Interviewer: The target is a C-methyltransferase domain-containing protein, with this sequence: MKPSIYSTFGRNVRRAKAELSEFITDQIKNGKTVYVYGASTRGNTILQYCRLDHRLIKKATDANPEKWGLRTPGTEIPIVSKEEARRDNPDFFLVLPHHFLKEITREEEKYLESGGKFIVPLPRFQVLETN

The starting nanobody is: QVQLQESGGGLVQAGGSLRLSCAASAANSRIIGMGWYRQAPGKERAAAAAAAAERRRAAADSVKGRFTISRDNAKNTVYLQMNSLKPEDTAVYYCAAGPDSPAGSTYWGQGTQVTVSS

The two are predicted to dock like this:
């Protein structure tokens, strides 16, 4: 029997959970800001599993305007435009759609060059920056 | 690339109505989400209404029940019906379209001015 895509996803999320939750909680305690990047179905599962809700993360961004003004399911994070999120200039973007990381890095080059950082939970937890 | 063309703005007396249209054209692109947003002088752009197919996004309380969004998917056109207009609805109204990817950019129209006189 072959492992399904959901089995692999679940193992990767379990592996990352402690590292992700600890890192984000620690950054918030130290006065840093974290915004979610990408409000997809898989991304919402990660937020719910790690219990990363609106008390810790104040905004999520997505390019789909139909999502703006809504909240992430179960975690209640307000969803805003990418323009608003960039203007707020959070210390980190939590990049949930990791298989688009290359394109997202290119798109957010100015944010990274100015000292912004990515938190990438999958396939393995890492923090990306360009300085 | 997606191009958006708004129309239907103008000057109207308070209590009046306007219907905005936004036609989208795209070469080899699929348009997933469309919405209407407004920017009053000195303010940030805010939602006037958003459409998912058949889903109506809650706008600010000040427009609830007065503005209705609809979409003609065959024409890639979204409409904003604005009723019971108030002077505070005066703004540039923008059409926005979302990509079929979390990495892509939001496409914006050039905007159409709506002015509501008292």
């Amino acid at each position: 029997m072959k492992p399904s895509i959901y089995s692999t996803f679940g193992r990767n999320v379990r592996r990352a959970k402690a590292e992700l939750s600890e890192f984000i909680t620690d950054q918030i305690k130290n006065g840093k800001t974290v915004y979610v990047y990408g409000a997809s179905t898989r991304g919402n599962t990660i937020l719910q599993y790690c219990r990363l809700d609106h008390r810790l993360i104040k905004k999520a961004t997505d390019a789909n305007p139909e999502k703006w003004g809504l909240r992430t399911p179960g975690t209640e994070i307000p969803i805003v435009s990418k323009e608003e999120a960039r203007r707020d200039n959070p210390d980190f973007f939590l990049v949930l759609p990791h298989h688009f990381l290359k394109e997202i890095t290119r798109e957010e080059e100015k944010y990274l060059e100015s000292g912004g950082k990515f938190i990438v939970p999958l396939p393995r937890f890492q923090v990306l920056e360009t300085n | 690339q997606v191009q958006l063309q708004e129309s239907g703005g103008g000057l109207v007396q308070a209590g009046g109505s306007l219907r905005l249209s936004c036609a989208a054209s795209a070469a080899n692109s699929r348009i997933i989400g469309m919405g209407w947003y407004r920017q009053a002088p000195g303010k940030e752009r805010a939602a006037a209404a958003a459409a998912a197919a058949e889903r109506r996004r809650a706008a600010a309380d000040s427009v609830k029940g007065r503005f209705t969004i609809s979409r003609d998917n065959a024409k890639n056109t979204v409409y904003l019906q604005m009723n019971s207009l108030k002077p505070e609805d005066t703004a540039v109204y923008y059409c926005a379209a979302g990509p079929d990817s979390p990495a892509g950019s939001t496409y914006w129209g050039q905007g159409t001015q709506v002015t509501v006189s008292s």

Designer: All structures and binding effects here are model predictions, not experimental findings.

Interviewer: Numbering the nanobody sequentially, what does p.Arg55Lys/p.Gly98Ala do?

Designer: Computed binding hardly moves, so the start remains the reference. Position 55 in CDR2 has no stable contact either way. In CDR3, Ala98 rests against target Asn64, which glycine only grazes, but binder Ala52 and Ala103 lose their packing.

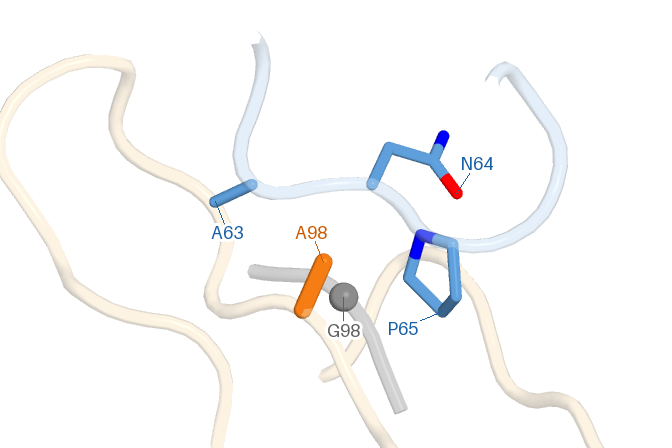
p.Gly98Ala beside target Ala63, Asn64 and Pro65, with the old side chain gray, the new one orange and target residues blue. These views use one predicted model apiece and draw its polar contacts as dashes; the discussion ignores those that don't recur across predictions.

Interviewer: What about p.Ala52Tyr/p.Thr106Glu?

Designer: It is strongly disfavored by the calculation, which finds no reliable pose. In the reference, CDR2's Ala52 lies against target Glu66, while CDR3's Thr106 hydrogen-bonds to the backbone of target Ala63 and packs against Trp68. Glutamate lacks threonine's donor hydroxyl, though the bulky tyrosine could also be responsible.

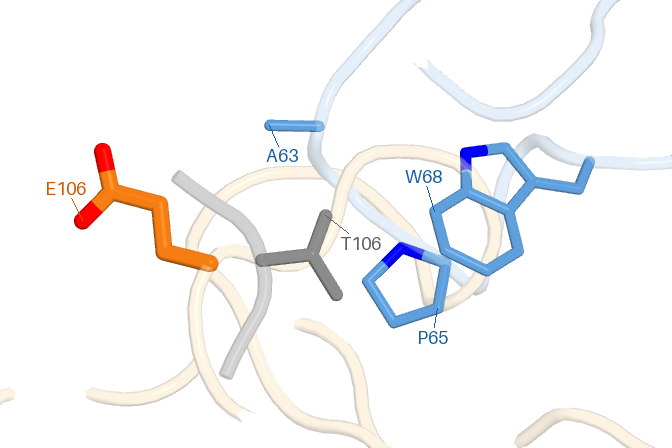
p.Thr106Glu overlaid on the reference pose, near target Ala63, Pro65 and Trp68.

Interviewer: And p.Ile32Lys/p.Arg55Leu?

Designer: Computed binding goes up, making this the reference. Direct contacts explain little: CDR1 position 32 still only brushes target Asn64 and Glu66, and Leu55 finds no partner. Elsewhere, binder Arg56 gains packing with target Leu70 and binder Gly104 a backbone hydrogen bond to target Glu107, while framework Tyr37 loses its contacts.

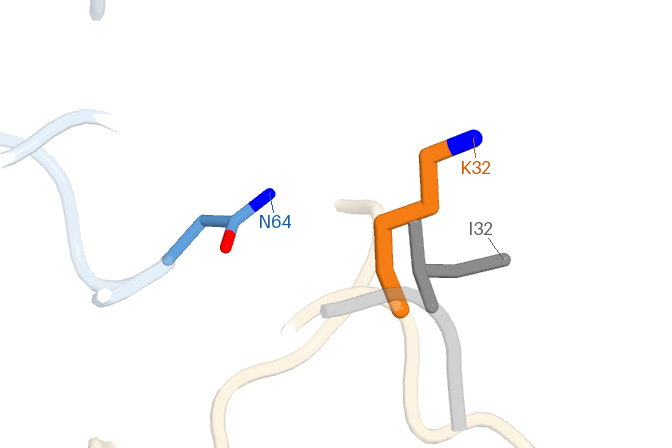
p.Ile32Lys beside target Asn64.

Interviewer: How does p.Pro99Lys/p.Thr106Ser fare?

Designer: The predicted effect is negative. Serine keeps threonine's hydroxyl and both its contacts, but Lys99 gives up proline's packing against target Ala63. Binder Tyr37 regains its contacts, while backbone hydrogen bonds from binder Met34 to target Glu66 and from binder Gly104 to target Glu107 disappear.

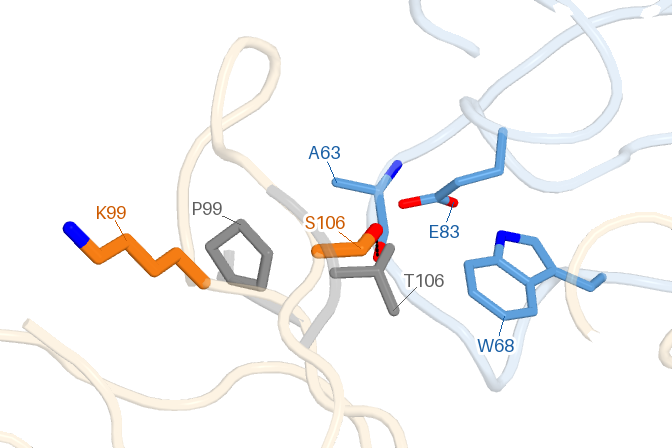
p.Pro99Lys/p.Thr106Ser with target Ala63, Trp68 and Glu83.

Interviewer: What comes of p.Gly33Gln/p.Ala103Tyr/p.Thr106Tyr?

Designer: Computed binding goes down sharply, with no dependable pose. All three changes add bulk at the interface. In the reference, CDR1's Gly33 skims target residues 64 to 66, CDR3's Ala103 meets target Phe100 and Glu103, and Thr106 sits against target Trp68. Crowding is plausible at any of them.

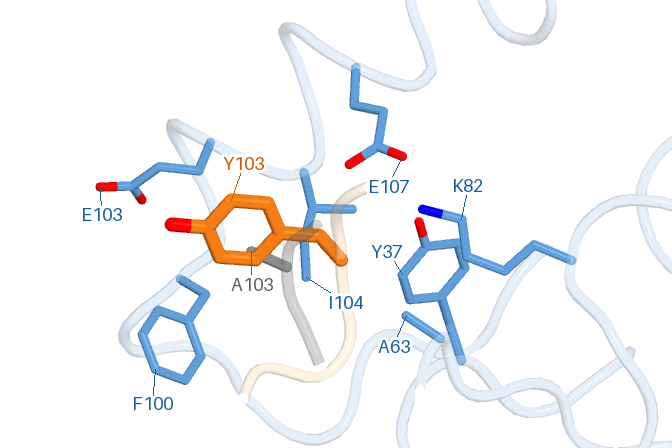
p.Ala103Tyr among target residues including Lys82, Phe100, Glu103 and Ile104.

Interviewer: And p.Gly33Lys/p.Ser105Leu?

Designer: The calculation heavily disfavors it and cannot place the binder with confidence. Gly33 and CDR3's Ser105 make only glancing contacts, the latter with target Ala63. Such light contact may not mean there is room for larger side chains.

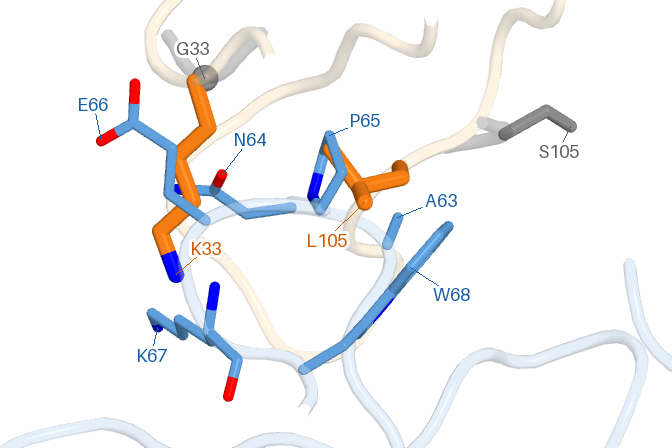
p.Gly33Lys/p.Ser105Leu overlaid on the reference pose, along target Ala63 to Trp68.

Interviewer: What does p.Gly35Asp/p.Arg56Tyr/p.Pro99Tyr do?

Designer: The predicted effect is neutral, and the reference stands. Asp35 in CDR1 packs against target Pro65, which glycine hardly reaches. Neither tyrosine engages, so Arg56's contacts with target Glu66, Trp68 and Leu70 go, as does Pro99's with Ala63. New packing by binder Tyr37, Ala52 and Ala53 may compensate.

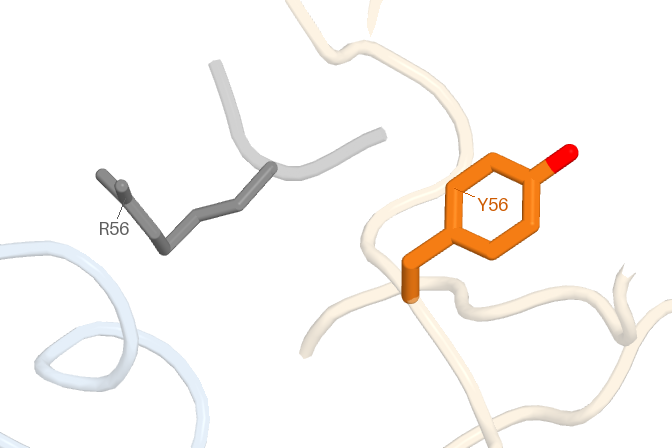
p.Arg56Tyr with the reference overlaid on the new pose, and no target residue close enough to draw.

Interviewer: How about p.Ala53Ser/p.Ala96Arg?

Designer: Computed binding goes down steeply, and no trustworthy pose emerges. Ala53 in CDR2 only grazes target Trp68 and Gly69, but Ala96 in CDR3 sits directly against target Pro65. A long, charged arginine in that nonpolar contact is the likelier cause.

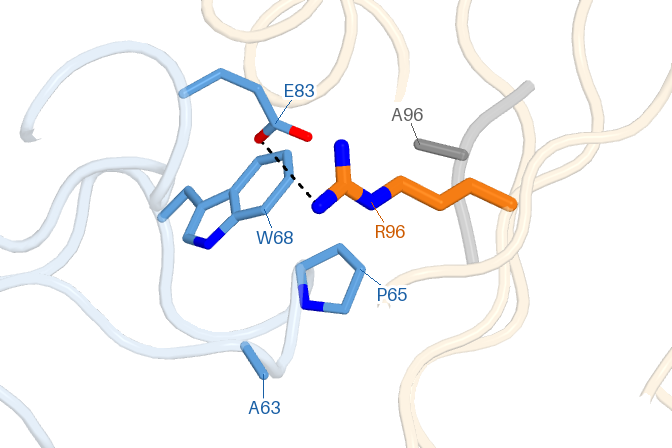
p.Ala96Arg with target Ala63, Pro65, Trp68 and Glu83.

Interviewer: And p.Ser29Val/p.Ala58Leu/p.Ala103Leu?

Designer: The predicted effect is strongly negative. Positions 29 in CDR1 and 58 in CDR2 have no steady partner before or after. Leu103 adds target Ile104 to alanine's contacts, but the pose shifts. Binder Arg56 leaves target Leu70, and framework Trp108 loses its hydrogen bond to target Glu83. A local gain need not help the whole interface.

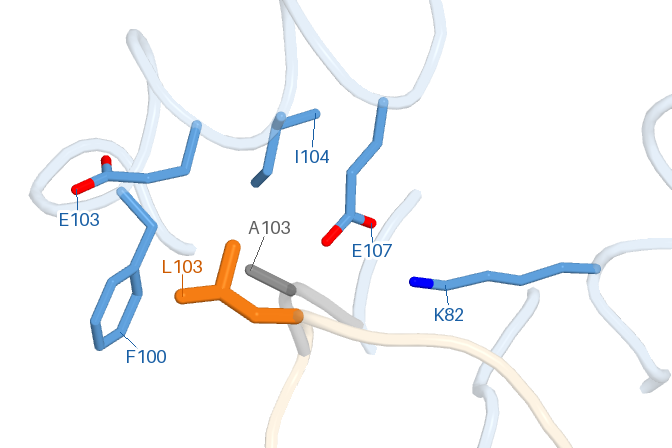
p.Ala103Leu with target Lys82, Phe100, Glu103, Ile104 and Glu107.

Interviewer: What happens with p.Lys32Arg/p.Gly104Lys?

Designer: It is strongly disfavored by the calculation, leaving no credible pose. The change at 32 is conservative and peripheral. Gly104 in CDR3, however, hydrogen-bonds through its backbone to target Lys82 and Glu107, and a side chain may obstruct that close approach.

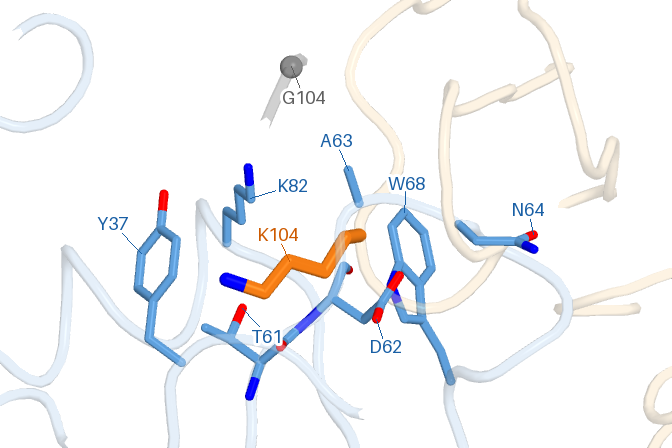
p.Gly104Lys overlaid on the reference pose, near target residues including Ala63, Trp68 and Lys82.

Interviewer: And p.Ala103Thr/p.Gly104Asp?

Designer: Computed binding goes down by a large margin, again without a reliable pose. Threonine adds polarity where alanine meets target Phe100. Since changes containing either charge at binder position 104 fare badly, losing glycine's small size or flexibility may matter more than charge.

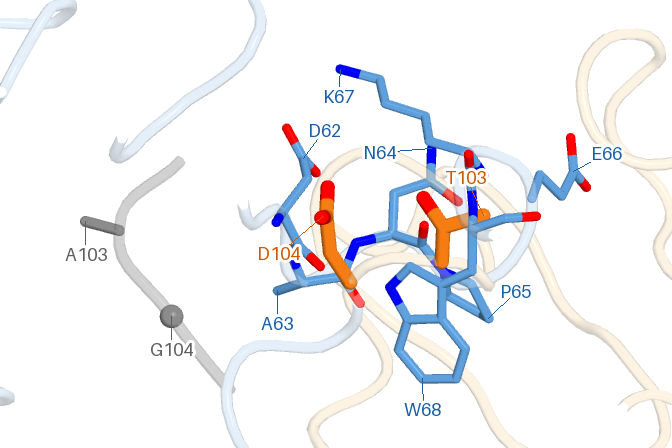
p.Ala103Thr/p.Gly104Asp overlaid on the reference pose, with target Asp62 to Trp68.

Interviewer: What does p.Asn28Lys/p.Gly35Ala give?

Designer: The predicted effect is positive, and it becomes the reference. Position 28 in CDR1 makes no lasting contact, while Ala35 packs against target Pro65. A methyl plausibly suits that nonpolar ring, though the two changes are not separated. Binder Tyr37 also regains target Trp68, while the Arg56 and Trp108 contacts with target Leu70 and Glu83, respectively, lose their packing and hydrogen bond.

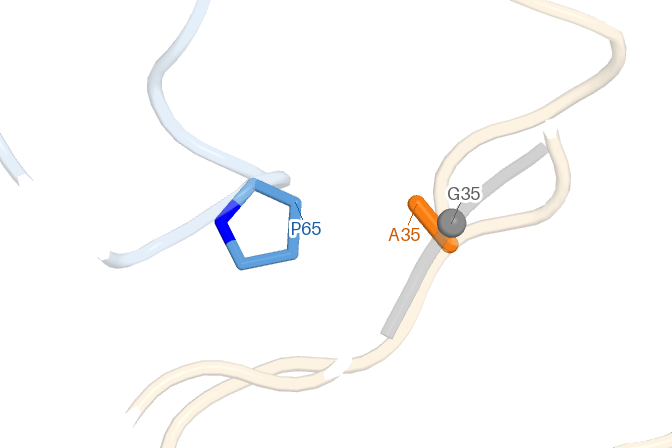
p.Gly35Ala beside target Pro65.

Interviewer: How does p.Ala51Tyr/p.Ala97Ser/p.Gly98Ser do?

Designer: Computed binding goes down. Tyr51 in CDR2 loses alanine's faint contact with target Glu66, and Ser97 in CDR3 stays marginal. Ser98 settles against target Ala63 and Asn64, but binder Pro99 comes off Ala63. This exchange does not clearly explain the decline.

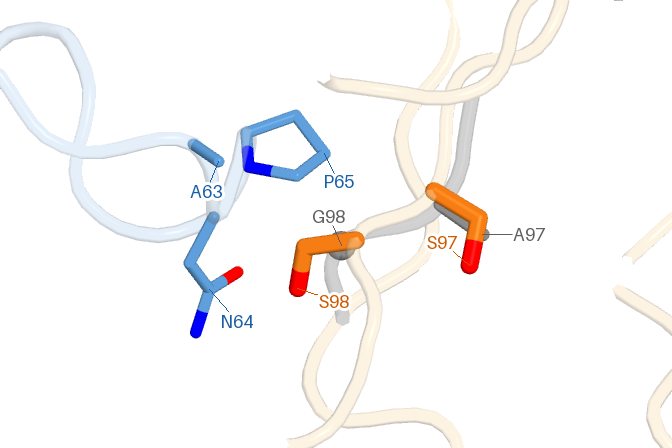
p.Ala97Ser/p.Gly98Ser with target Ala63, Asn64 and Pro65.

Interviewer: And p.Ala58Pro/p.Pro99Asp/p.Ala103Ile?

Designer: It is favored by the calculation and takes over as the reference. Pro58 has no stable contact, and Asp99 gives up target Ala63. Whereas Ala103 meets only target Glu103 here, Ile103 packs against Phe100 and Ile104 and hydrogen-bonds through its backbone to Lys82, a bond binder Pro102 loses. The pose shifts, bringing framework Arg45, Ala46 and Ala49 onto target Glu83, Arg87 and Val80. Isoleucine's shape may suit this hydrophobic patch better than leucine's, but their accompanying changes differ.

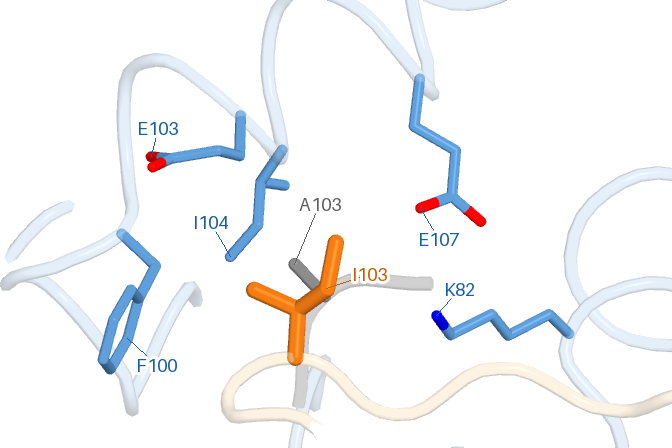
p.Ala103Ile with target Lys82, Phe100, Glu103, Ile104 and Glu107.

Interviewer: What about p.Ser29Val/p.Ser105Gln?

Designer: Computed binding is essentially unchanged, so the reference stays. Val29 finds no partner, and Gln105, like serine, only brushes target Ala63. Binder Lys32, Asp99 and Asp100 gain contacts around target Asn64 and Lys67, perhaps offset by those that binder Arg45 and Ile103 lose.

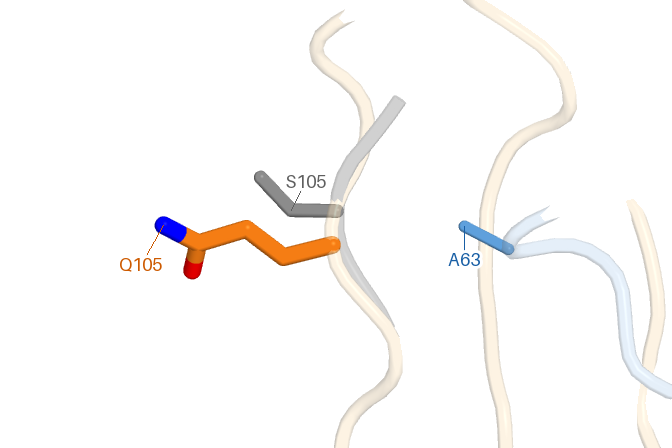
p.Ser105Gln beside target Ala63.

Interviewer: And p.Gly33Leu/p.Arg56Ser?

Designer: The predicted effect is large and negative. Leu33 packs against target Asn64 and Glu66, but neighboring binder Met34 loses its backbone hydrogen bond to Glu66. Serine drops Arg56's hydrogen bonds to the backbone of target Pro65 and Trp68, and framework Arg45 and Ala46 detach. Because Arg56 is replaced in an earlier neutral step, I suspect position 33 more.

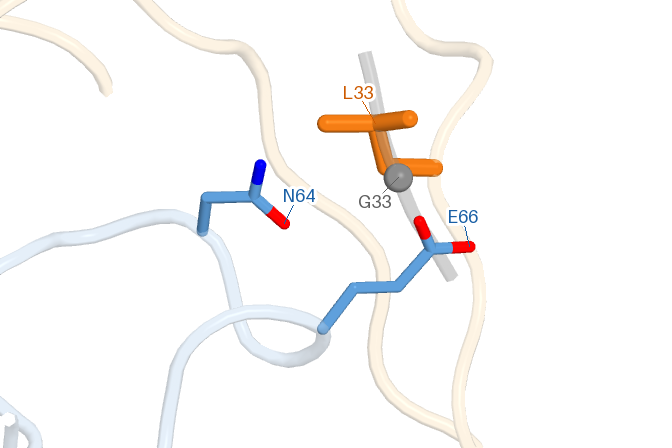
p.Gly33Leu with target Asn64 and Glu66.

Interviewer: What follows from p.Gly33Pro/p.Met34Asn/p.Ala96Gly?

Designer: Computed binding goes down greatly, and the pose moves. Pro33 makes no steady contact. Asn34 hydrogen-bonds to target Asn64 and packs against Glu66, but Met34's backbone bond is gone. Gly96 lacks the methyl that meets target Pro65 and Trp68, and framework Arg45, Ala46 and Ala49 lose contacts too.

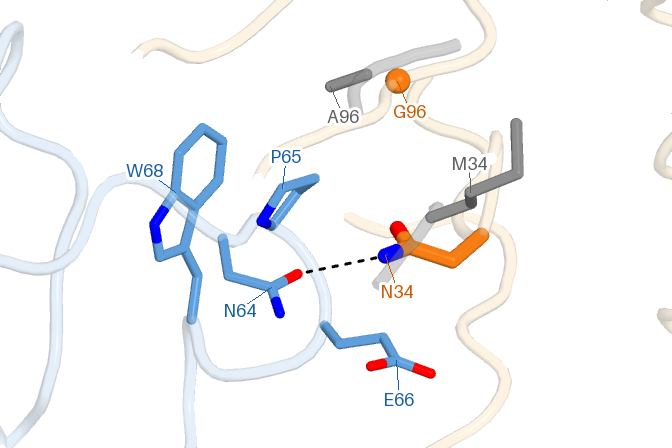
p.Met34Asn/p.Ala96Gly with target Asn64, Pro65, Glu66 and Trp68.

Interviewer: And p.Gly33Trp/p.Gly104Gln?

Designer: The calculation strongly disfavors it, and the pose is undetermined. Both changes enlarge glycines, one skimming target residues 64 to 66, the other bonded through its backbone to target Lys82. Crowding is a reasonable guess at either.

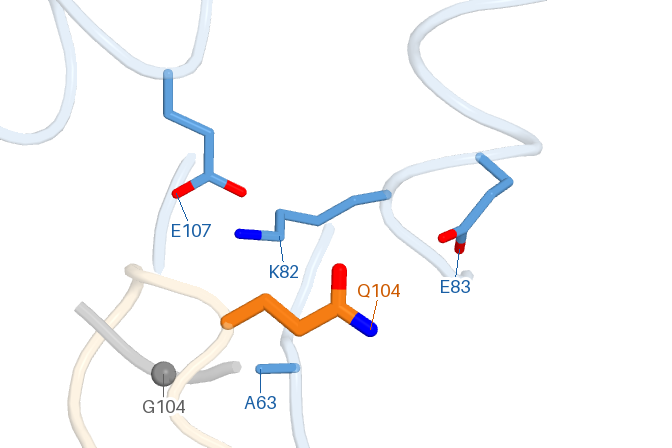
p.Gly104Gln with target Ala63, Lys82, Glu83 and Glu107.

Interviewer: Which design is best overall?

Designer: The one carrying p.Asn28Lys/p.Ile32Lys/p.Gly35Ala/p.Arg55Leu/p.Ala58Pro/p.Pro99Asp/p.Ala103Ile. Its computed binding is far above the start's, and its interface is confidently predicted. Its sequence is: QVQLQESGGGLVQAGGSLRLSCAASAAKSRIKGMAWYRQAPGKERAAAAAAAAELRRPAADSVKGRFTISRDNAKNTVYLQMNSLKPEDTAVYYCAAGDDSPIGSTYWGQGTQVTVSS

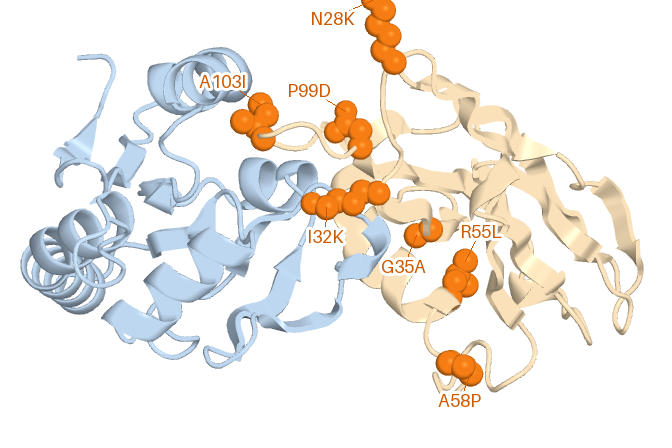
The final complex, with the target pale blue, the binder pale orange and side chains differing from the start as orange spheres.

Interviewer: What does this target want from a binder?

Designer: The predictions favor close, mostly nonpolar contact with target Pro65 and Trp68, using alanines at binder positions 35 and 96, plus Thr106 and Trp108. Hydrogen bonds surround this core: the binder's Met34 backbone to target Glu66, Arg56 to the backbone of target Pro65 and Trp68, and Thr106 to that of target Ala63, apparently requiring a small hydroxyl side chain.

At a second patch, they favor binder Pro102 and Ile103 against target Phe100, with the backbones of Ile103 and Gly104 bonded to target Lys82. The framework contributes too, with Arg71 forming a salt bridge to target Glu66, and Arg45, Ala46, Ala49 and Trp108 covering target Val80, Glu83, Glu84 and Arg87.

They disfavor replacing binder Gly33 or Gly104, moving away from alanine at 96, or putting large side chains at 106. Each of these comes alongside other changes, so individual blame remains an inference.